# Reading a nanobody interface with a phage tail assembly chaperone

The target is a phage tail assembly chaperone from Microvirga, possibly one domain of it: MPRFYDTCAGPIGGLYLPPVAWDVLQRETIQTLAELVDLADRLEQFDGMEPRMAEVIREALVRVAPPEEPTVGEMLLGPWCA

The starting binder is a 123-residue nanobody: EVQLVESGGGVVQPGGSLRLSCAASGFISSILGMYWYRQAAGIERELIASIIGKSITAYVDSVKGRFTISRDNSENTMYLQMNSLRAEDTGLYYCTAVEIDPDDTDLNKTEYWGQGTLVTVSS

A model of the two together, with the target as the first chain:
Amino acid sequence: MPRFYDTCAGPIGGLYLPPVAWDVLQRETIQTLAELVDLADRLEQFDGMEPRMAEVIREALVRVAPPEEPTVGEMLLGPWCA
Amino acid sequence: EVQLVESGGGVVQPGGSLRLSCAASGFISSILGMYWYRQAAGIERELIASIIGKSITAYVDSVKGRFTISRDNSENTMYLQMNSLRAEDTGLYYCTAVEIDPDDTDLNKTEYWGQGTLVTVSS
């Protein structure tokens, strides 16, 4: 089974997602945060998008957006995905 | 020049309900998300509810099951339905919105803030 809990940085800045999620987004040519947000309620329509993976992506979107971040909030810099 | 305007605050008894509204006065081209913050006296302002895009919602544990965030069809108006209110919910409630450039691959966001609407829960 894929390891959905291992996340990494990718082409969309600020997001940390499992590598398989990045693969689906790249295959669907979703390149920007704005594009992803517009499609976020319909992710299950993509081939290979399991419902659990779609929820992982939505959870990541909730965490990237808020206007106020604590100043010392650089928690983790994940490795870049291949 | 976009401005966010909150409304619906007031005085309510414990167990009561209020519905807050947040309306934008102008056009925001690409809203990443909209949010409610709450500030009680002497405490740092806290994020309590988020709506990302049209329907992706999240809440802080202290309001889950009691508060509901939503957006209407216009995308420029957001609501917070507050049920089963408690004294600890007293505070100044701010709406916010985050705009991003749809063509930008980096996270460059523009933040909009309202002036706040006061909610007082007292017996």
């Amino acid at each position: 089974m894929p390891r959905f809990y291992d996340t990494c940085a990718g082409p969309i800045g600020g997001l940390y997602l499992p590598p398989v999620a990045w693969d689906v987004l790249q295959r669907e040519t979703i390149q920007t945060l704005a594009e992803l947000v517009d499609l976020a309620d319909r992710l299950e329509q993509f081939d290979g998008m399991e419902p659990r993976m779609a929820e992982v992506i939505r959870e990541a979107l909730v965490r990237v957006a808020p206007p106020e971040e604590p100043t010392v909030g650089e928690m983790l810099l994940g490795p870049w995905c291949a | 020049e976009v401005q966010l305007v909150e409304s619906g605050g007031g005085v309510v008894q414990p167990g009561g309900s209020l519905r807050l509204s947040c309306a934008a006065s102008g056009f925001i081209s690409s809203i990443l998300g909209m949010y409610w913050y709450r500030q009680a006296a002497g405490i740092e302002r806290e994020l309590i509810a988020s709506i990302i895009g049209k329907s992706i919602t999240a809440y802080v544990d202290s309001v889950k099951g009691r508060f509901t965030i939503s957006r209407d069809n216009s995308e420029n108006t957001m609501y917070l339905q507050m049920n089963s209110l408690r004294a600890e919910d007293t505070g100044l409630y701010y709406c916010t919105a985050v705009e991003i450039d749809p063509d930008d691959t980096d996270l460059n966001k523009t933040e909009y803030w309202g002036q706040g609407t006061l909610v007082t829960v007292s017996s």

The site on the target includes a largely nonpolar helical surface (Leu33, Ala34, Val37, Leu61, Val62, Val64), a loop from Ala65 to Glu68, and another from Pro11 to Gly14. Numbering is sequential along each chain and follows no antibody scheme. Every mutation is in the binder, and each candidate is compared with the parent sequence, the best design so far. All structures and outcomes here come from computation rather than measurement.

## Leu32Ile

In CDR1, Leu32 rests against target Leu33, Val37 and Ala65. Is predicted binding with Leu32Ile tighter, looser or the same?

About the same, so the parent sequence stays. Isoleucine keeps those partners, as suits a nonpolar side chain of equal size, although binder Lys109 loses its hydrogen bond to the target's Ala65 backbone.

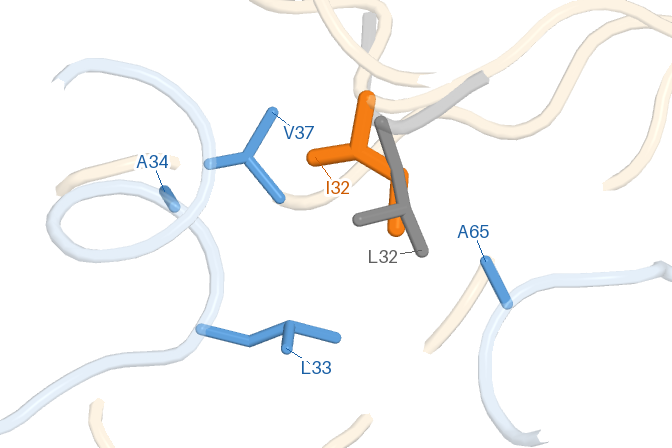
Leu32Ile is shown with the old side chain gray, the new one orange, and target Leu33, Ala34, Val37 and Ala65 blue. Throughout, dashed lines are the polar contacts of just the one model drawn; only those that persist from model to model count as bonds in the text.

## Leu32Val/Ile52Leu

Leu32 meets target Leu33, Val37 and Ala65, while Ile52 in CDR2 meets target Val37 and Val62. Does Leu32Val/Ile52Leu compromise recognition?

Yes, predicted recognition suffers, and the pair is dropped. The candidate cannot be placed reliably on the target. A shorter side chain at 32 or altered branching at 52 may loosen the fit around target Val37.

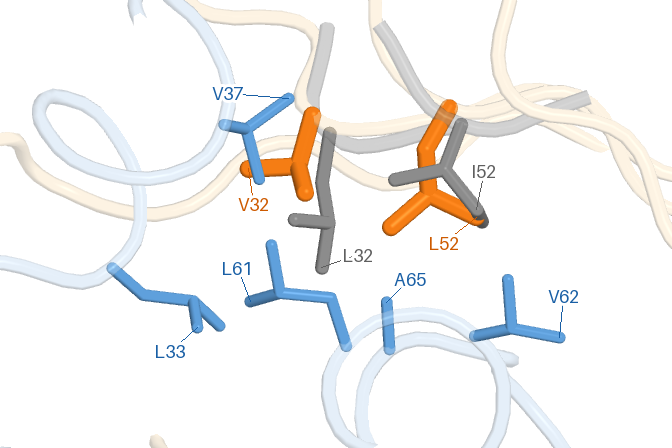
Leu32Val/Ile52Leu appears with target Leu33, Val37, Val62 and Ala65.

## Ile31Arg/Gly53Ala/Ile56Thr

Ile31 in CDR1 has no lasting target contact. In CDR2, Gly53 grazes target Val37, and Ile56 lies against target Ala40 and Arg58. How should Ile31Arg/Gly53Ala/Ile56Thr rank against the parent sequence?

Far below it in predicted binding, with no dependable model of the complex. Crowding at 53, lost nonpolar surface at 56 or the new charge at 31 could each contribute.

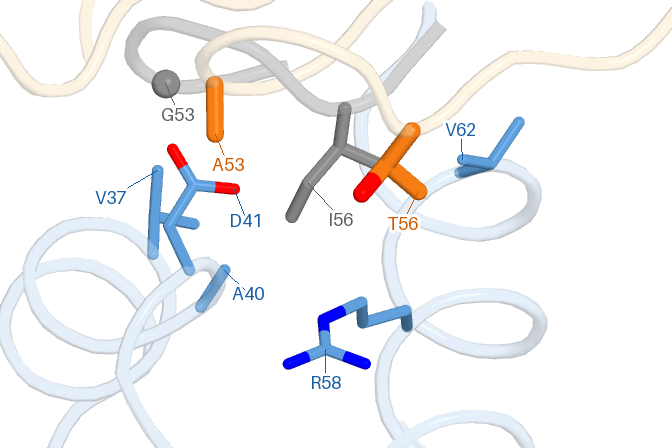
Gly53Ala and Ile56Thr are drawn with target Val37, Ala40 and Arg58.

## Ile56Tyr

Only Ile56, the partner of target Ala40 and Arg58, changes here. Does Ile56Tyr weaken or strengthen the association?

It is predicted to weaken it, so isoleucine stays. The binder's placement becomes uncertain, perhaps because a long aromatic side chain fits poorly where a compact one sat.

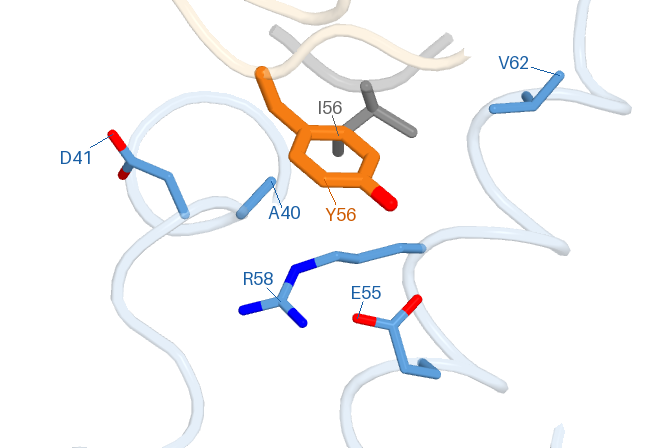
Ile56Tyr is shown with target Ala40, Asp41, Glu55 and Arg58.

## Leu107Phe/Glu111Asp

In CDR3, Leu107 brushes target Gly13, Leu33 and Val64, and Glu111 leans on target Pro67. Is the Leu107Phe/Glu111Asp version a better binder than the parent sequence?

No, they are predicted to be on par, and neither mutation is kept. Phe107 settles against target Gly13, Gly14, Leu33 and Val64, while Asp111 still meets Pro67. Losses may offset the gain: binder Tyr37 lets go of target Glu68, and binder Lys109 loses its bond to target Ala65.

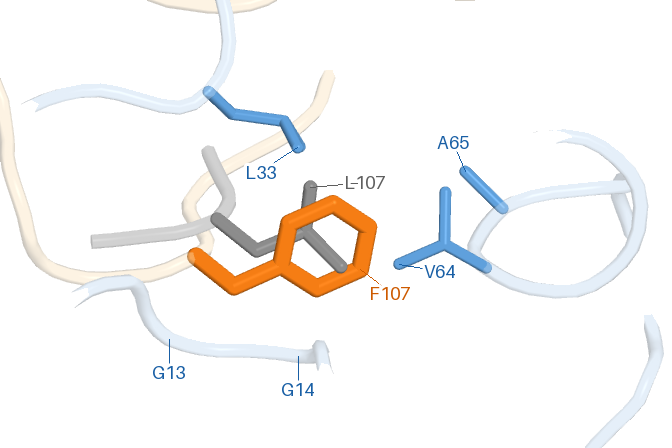
Leu107Phe appears with target Gly13, Gly14, Leu33 and Val64.

## Leu32Phe

The binder's Leu32 still sits among target Leu33, Val37 and Ala65. Would Leu32Phe make the binder better?

Probably, yes: predicted binding improves, and this becomes the parent sequence. The ring keeps those partners and reaches target Val64, likely filling the nonpolar patch more fully. Elsewhere, binder Tyr37 shifts its hydrogen bond from the target's Glu68 backbone to that of Pro67. Binder Lys109 and Glu111 gain bonds to the target backbone at Glu69 and Glu68, respectively, while binder Leu47 leaves target Pro66.

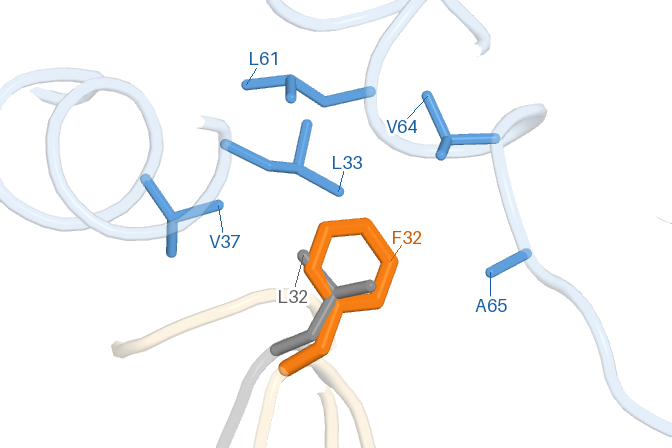
Leu32Phe is drawn with target Leu33, Val37, Leu61, Val64 and Ala65.

## Ile52Leu/Lys109Val/Glu111Ala

Ile52 contacts target Val62. In CDR3, Lys109 hydrogen-bonds to the target backbone at Pro66 and Glu69, and Glu111 touches target Pro67 and bonds to the Glu68 backbone. Should Ile52Leu/Lys109Val/Glu111Ala bind more tightly, more loosely or the same?

Far more loosely, by prediction. Leu52 meets target Leu61 and Val62, and binder Ile100 gains target Leu33, but Val109 and Ala111 hold nothing steadily. These short side chains cannot hydrogen-bond to the target loop, a plausible cost, though Leu52 may share the blame.

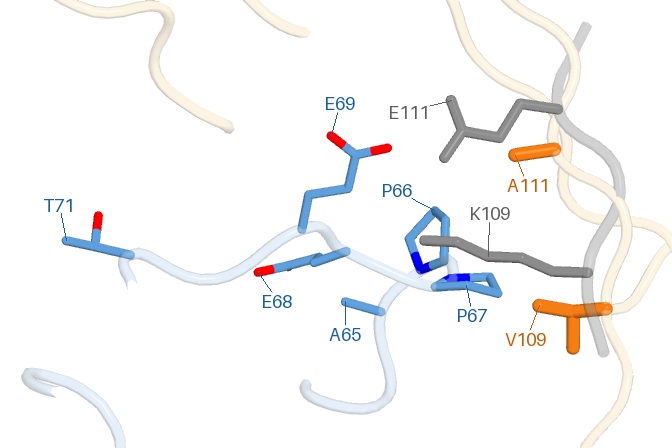
Lys109Val and Glu111Ala appear with target Ala65 through Glu69.

## Phe32Pro/Ala58Gly/Glu111Asp

Phe32 covers target Leu33, Val37, Val64 and Ala65, Ala58 in CDR2 meets target Val62, and Glu111 engages target Pro67 and Glu68. Does Phe32Pro/Ala58Gly/Glu111Asp compromise recognition?

Yes, severely in the prediction, and no reliable bound arrangement emerges. Proline removes the ring and may distort CDR1, while glycine removes the methyl group facing target Val62. Asp111 is less suspect, having appeared in a neutral candidate.

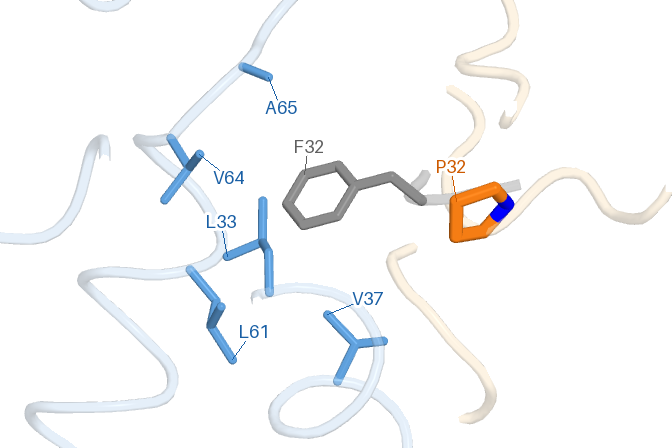
Phe32Pro is laid onto the earlier design's pose, with target Leu33, Val37, Val64 and Ala65.

## Pro102Thr

Pro102 in CDR3 only skims target Ala34. Where should Pro102Thr rank against the parent sequence?

Level with it in predicted binding, so proline stays. Threonine makes no persistent target contact, suggesting that the proline ring contributes little here.

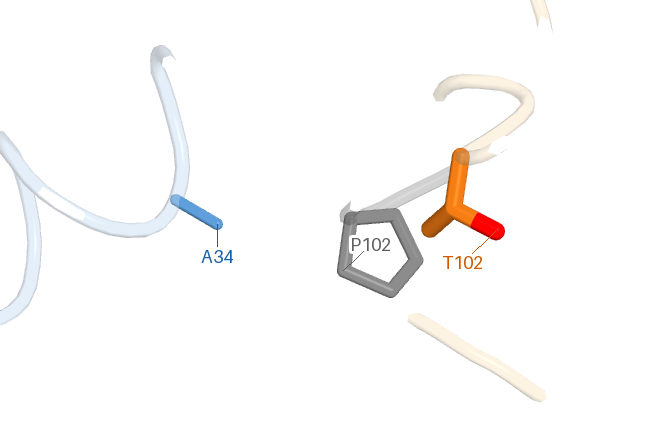
Pro102Thr is shown with target Ala34.

## Ile56Gln

The binder's Ile56 rests against target Ala40 and Arg58. Does Ile56Gln strengthen or weaken the association?

It weakens the computed association. Glutamine touches the same residues, so the contacts do not explain the drop. Together with the tyrosine result, it suggests a preference for a compact, nonpolar side chain.

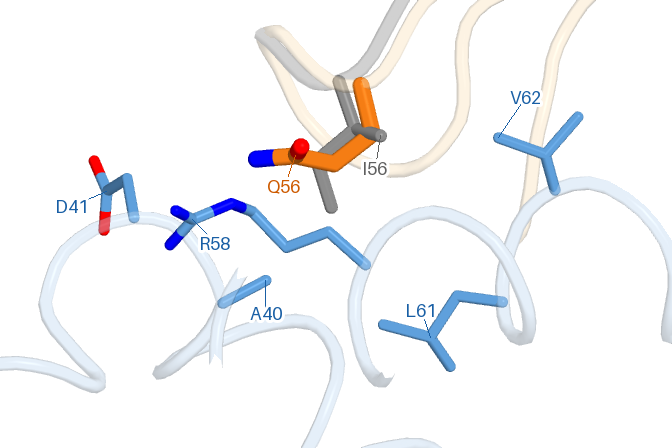
Ile56Gln appears with target Ala40, Asp41 and Arg58.

## Phe32Tyr/Ile52Ser/Thr105Val

Phe32 lies on target Leu33, Val37, Val64 and Ala65, and Ile52 on target Val62, while Thr105 in CDR3 has no regular partner. Is Phe32Tyr/Ile52Ser/Thr105Val a better binder than the parent sequence?

No, it is predicted to be far poorer, and its contacts cannot be assigned with confidence. Small, polar serine may leave target Val62 uncovered, but this candidate cannot separate the three mutations.

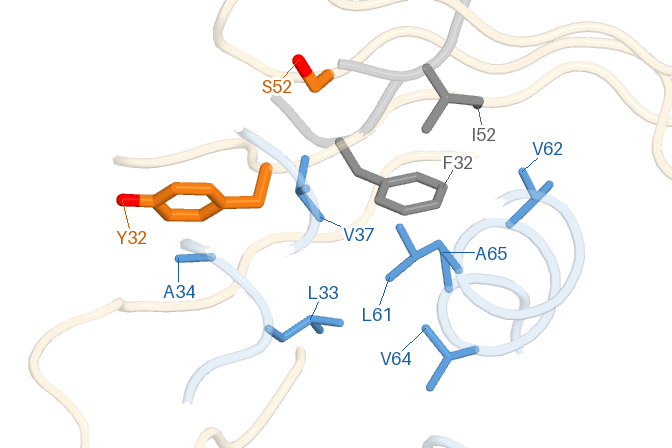
Phe32Tyr and Ile52Ser are drawn with target Leu33, Val37, Leu61 and Val62.

## Phe32Leu/Val98Lys

Phe32 touches target Leu33, Val37, Val64 and Ala65, and Val98 in CDR3 touches target Pro67. Would Phe32Leu/Val98Lys improve the binder?

Probably not; the prediction is worse. Leu32 retains only target Leu33 and Val64, and Lys98 trades Pro67 for a hydrogen bond to the target's Ala65 backbone. Binder Leu47, Thr96 and Ile100 gain packing, but Lys109 and Glu111 lose their bonds to the target loop. Losing the ring likely matters, since leucine has already ranked below phenylalanine.

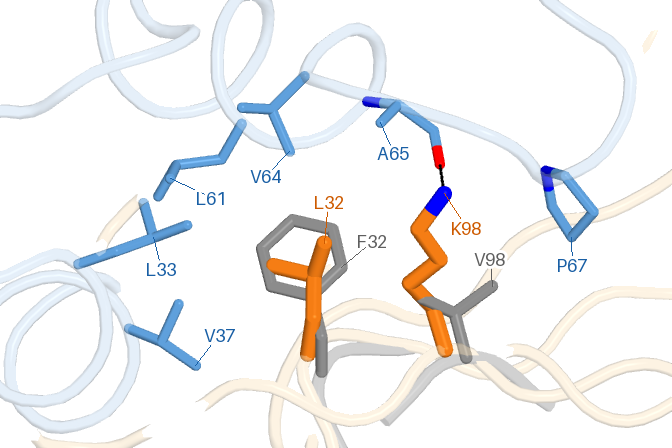
Phe32Leu/Val98Lys appears with target Leu33, Val64, Ala65 and Pro67.

## Ser30Tyr/Thr105Ser

Neither Ser30 in CDR1 nor Thr105 in CDR3 touches the target consistently. Is binding with Ser30Tyr/Thr105Ser expected to be tighter, looser or the same?

Tighter in the prediction, and both mutations join the parent sequence. Tyr30 lies against target Ala34 and hydrogen-bonds to its backbone and to target Asp38. Ser105 forms a backbone-to-backbone hydrogen bond with target Gly13. Binder Val98 and Ile100 gain packing, while Lys109 and Glu111 lose their bonds to target Glu69 and Glu68. Tyrosine's reach, a small CDR3 adjustment or both may help by broadening the interface.

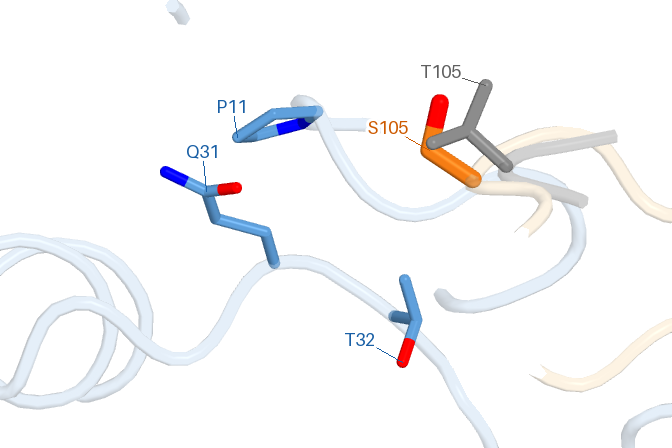
Thr105Ser is shown with target Pro11, Gln31 and Thr32.

## Tyr35Val/Ile52Asn/Gly53Val

Tyr35 in CDR1 lies against target Pro66 and Pro67, Ile52 meets target Leu61 and Val62, and Gly53 grazes target Val37. Does Tyr35Val/Ile52Asn/Gly53Val compromise recognition?

Yes, predicted recognition falls sharply, leaving no trustworthy model of the complex. Possible causes are the missing ring beside the prolines, a polar amide facing nonpolar residues, and crowding where glycine sat.

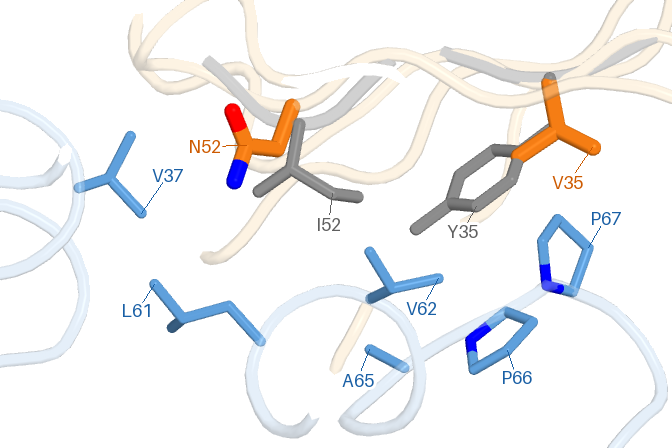
Tyr35Val and Ile52Asn are laid onto the earlier design's pose, with target Leu61, Val62, Pro66 and Pro67.

## Phe32Tyr/Asp104Ser/Asp106Glu

Phe32 now contacts target Leu33, Val37, Leu61, Val64 and Ala65. In CDR3, Asp104 brushes target Thr32 and Asp106 brushes target Gly13. How should Phe32Tyr/Asp104Ser/Asp106Glu rank against the parent sequence?

Above it in predicted binding, so all three are carried forward. Tyr32 keeps the ring's contacts and adds a hydrogen bond to the target's Leu61 backbone, while Ser104 and Glu106 remain peripheral. That bond is a plausible cause, though no mutation is isolated. The poor showing of the earlier Tyr32 candidate may therefore reflect its companion mutations.

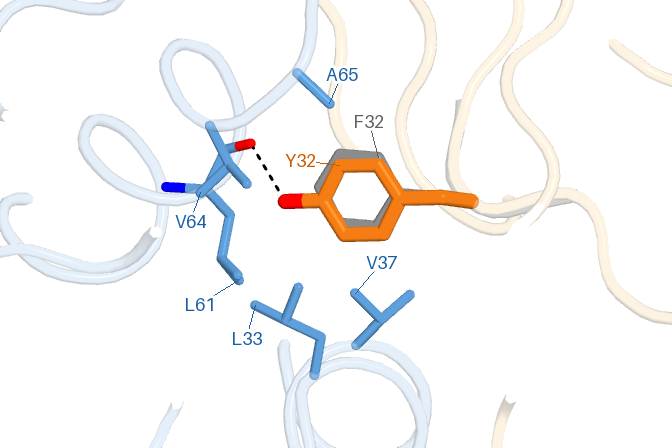
Phe32Tyr appears with target Leu33, Val37, Leu61, Val64 and Ala65.

## Glu111Asp

The binder's Glu111 rests on target Pro67. Does Glu111Asp weaken or strengthen the association?

It is predicted to do neither, so glutamate stays. Asp111 keeps that contact and hydrogen-bonds to the target's Glu68 backbone, and binder Ile100 reaches target Ala34. Either acid seems to serve, and an added hydrogen bond need not bring a net gain.

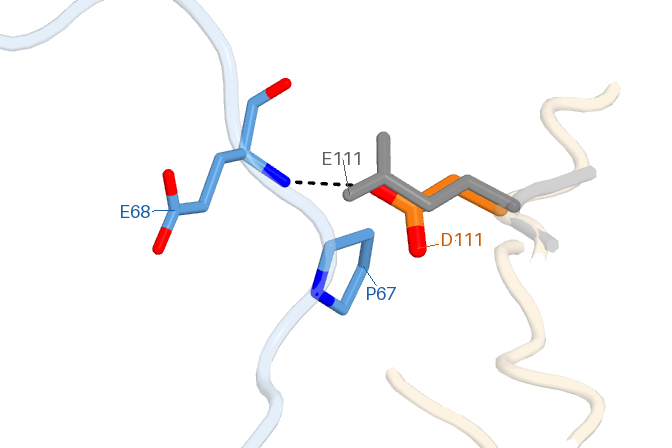
Glu111Asp is drawn with target Pro67 and Glu68.

## Tyr35Trp/Ser104Asn/Lys109Ile

Tyr35 meets target Pro66 and Pro67, Ser104 skims target Thr32, and Lys109 hydrogen-bonds to the target's Ala65 backbone. Is Tyr35Trp/Ser104Asn/Lys109Ile a better binder than the parent sequence?

No, it is predicted to be poorer. Trp35 and Ile109 both press against target Ala65, the lysine's bond is gone, and Asn104 stays marginal. Binder Tyr32, Tyr37 and Leu107 lose contact with target Ala65, Pro67 and Gly14, respectively. The larger ring may displace its neighbors, compounding the lost bond.

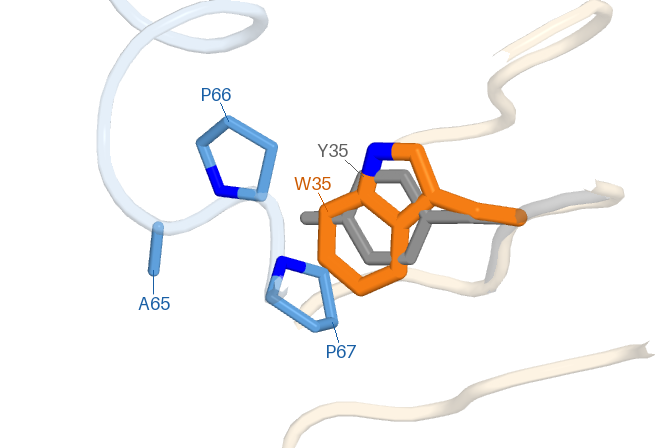
Tyr35Trp is shown with target Ala65, Pro66 and Pro67.

## Ser50Phe/Ser104Met/Ser105Asn

Ser50 in CDR2 lightly touches target Val62, Ser104 skims target Thr32, and Ser105 shares a backbone hydrogen bond with target Gly13. Would Ser50Phe/Ser104Met/Ser105Asn make the binder better?

Probably not; predicted binding is worse. Phe50 lies against target Val62, Met104 stays peripheral, and Asn105 keeps the Gly13 bond while adding another to the target's Pro11 backbone. Despite some gains elsewhere, binder Ile52, Ala58 and Val98 lose target Leu61, Val62 and Ala65, respectively. The new ring may crowd a surface that CDR2 already covers.

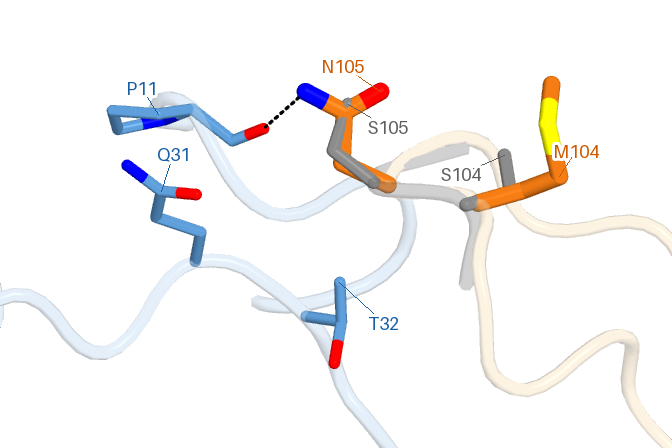
Ser104Met and Ser105Asn appear with target Pro11, Gln31 and Thr32.

## The resulting design

The best design is the Phe32Tyr/Asp104Ser/Asp106Glu candidate, which differs from the start by Ser30Tyr/Leu32Tyr/Asp104Ser/Thr105Ser/Asp106Glu. Its predicted binding is far better than the start's, and its interface is modelled with confidence.

Its sequence is: EVQLVESGGGVVQPGGSLRLSCAASGFISYIYGMYWYRQAAGIERELIASIIGKSITAYVDSVKGRFTISRDNSENTMYLQMNSLRAEDTGLYYCTAVEIDPDSSELNKTEYWGQGTLVTVSS

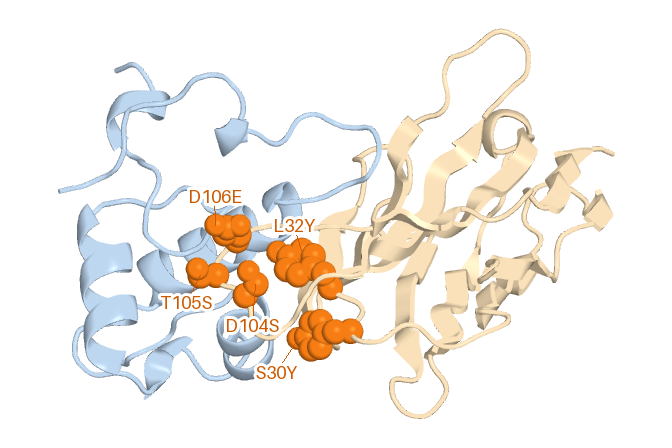
The whole complex shows the target pale blue, the binder pale orange, and side chains that differ from the start as orange spheres.

## What this target wants from a binder

The predictions favor an aromatic ring at binder position 32, against target Leu33, Val37, Leu61, Val64 and Ala65. Phenylalanine helps by itself, and tyrosine can also bond to the target backbone. They favor Tyr30 with Ser105 as well, reaching target Ala34, Asp38 and Gly13, though the credit belongs to the pair.

In CDR2, they favor compact, nonpolar residues: Ile52 and Ala58 at target Val62, Ile56 at target Ala40 and Arg58, and glycine at 53. Every candidate altering 52, 53 or 58 fares worse, but only position 56 is tested alone.

Along the target's Ala65 to Glu68 loop, the favored design sets the rings of Tyr35, Tyr37 and Trp113 against proline, offers a hydrogen bond from Lys109, and pairs Arg45 with target Glu68 in a salt bridge. Its framework residues 37, 45 and 113 are never varied, so their importance is inferred from contacts. Binder position 111 accepts either acid, and 102 tolerates threonine.

The predictions disfavor polar or bulky replacements at 56, along with combinations that shrink residue 32, make 52 polar, remove the hydrogen-bond donor at 109, or add bulk at 35 or 50 at the expense of neighboring contacts.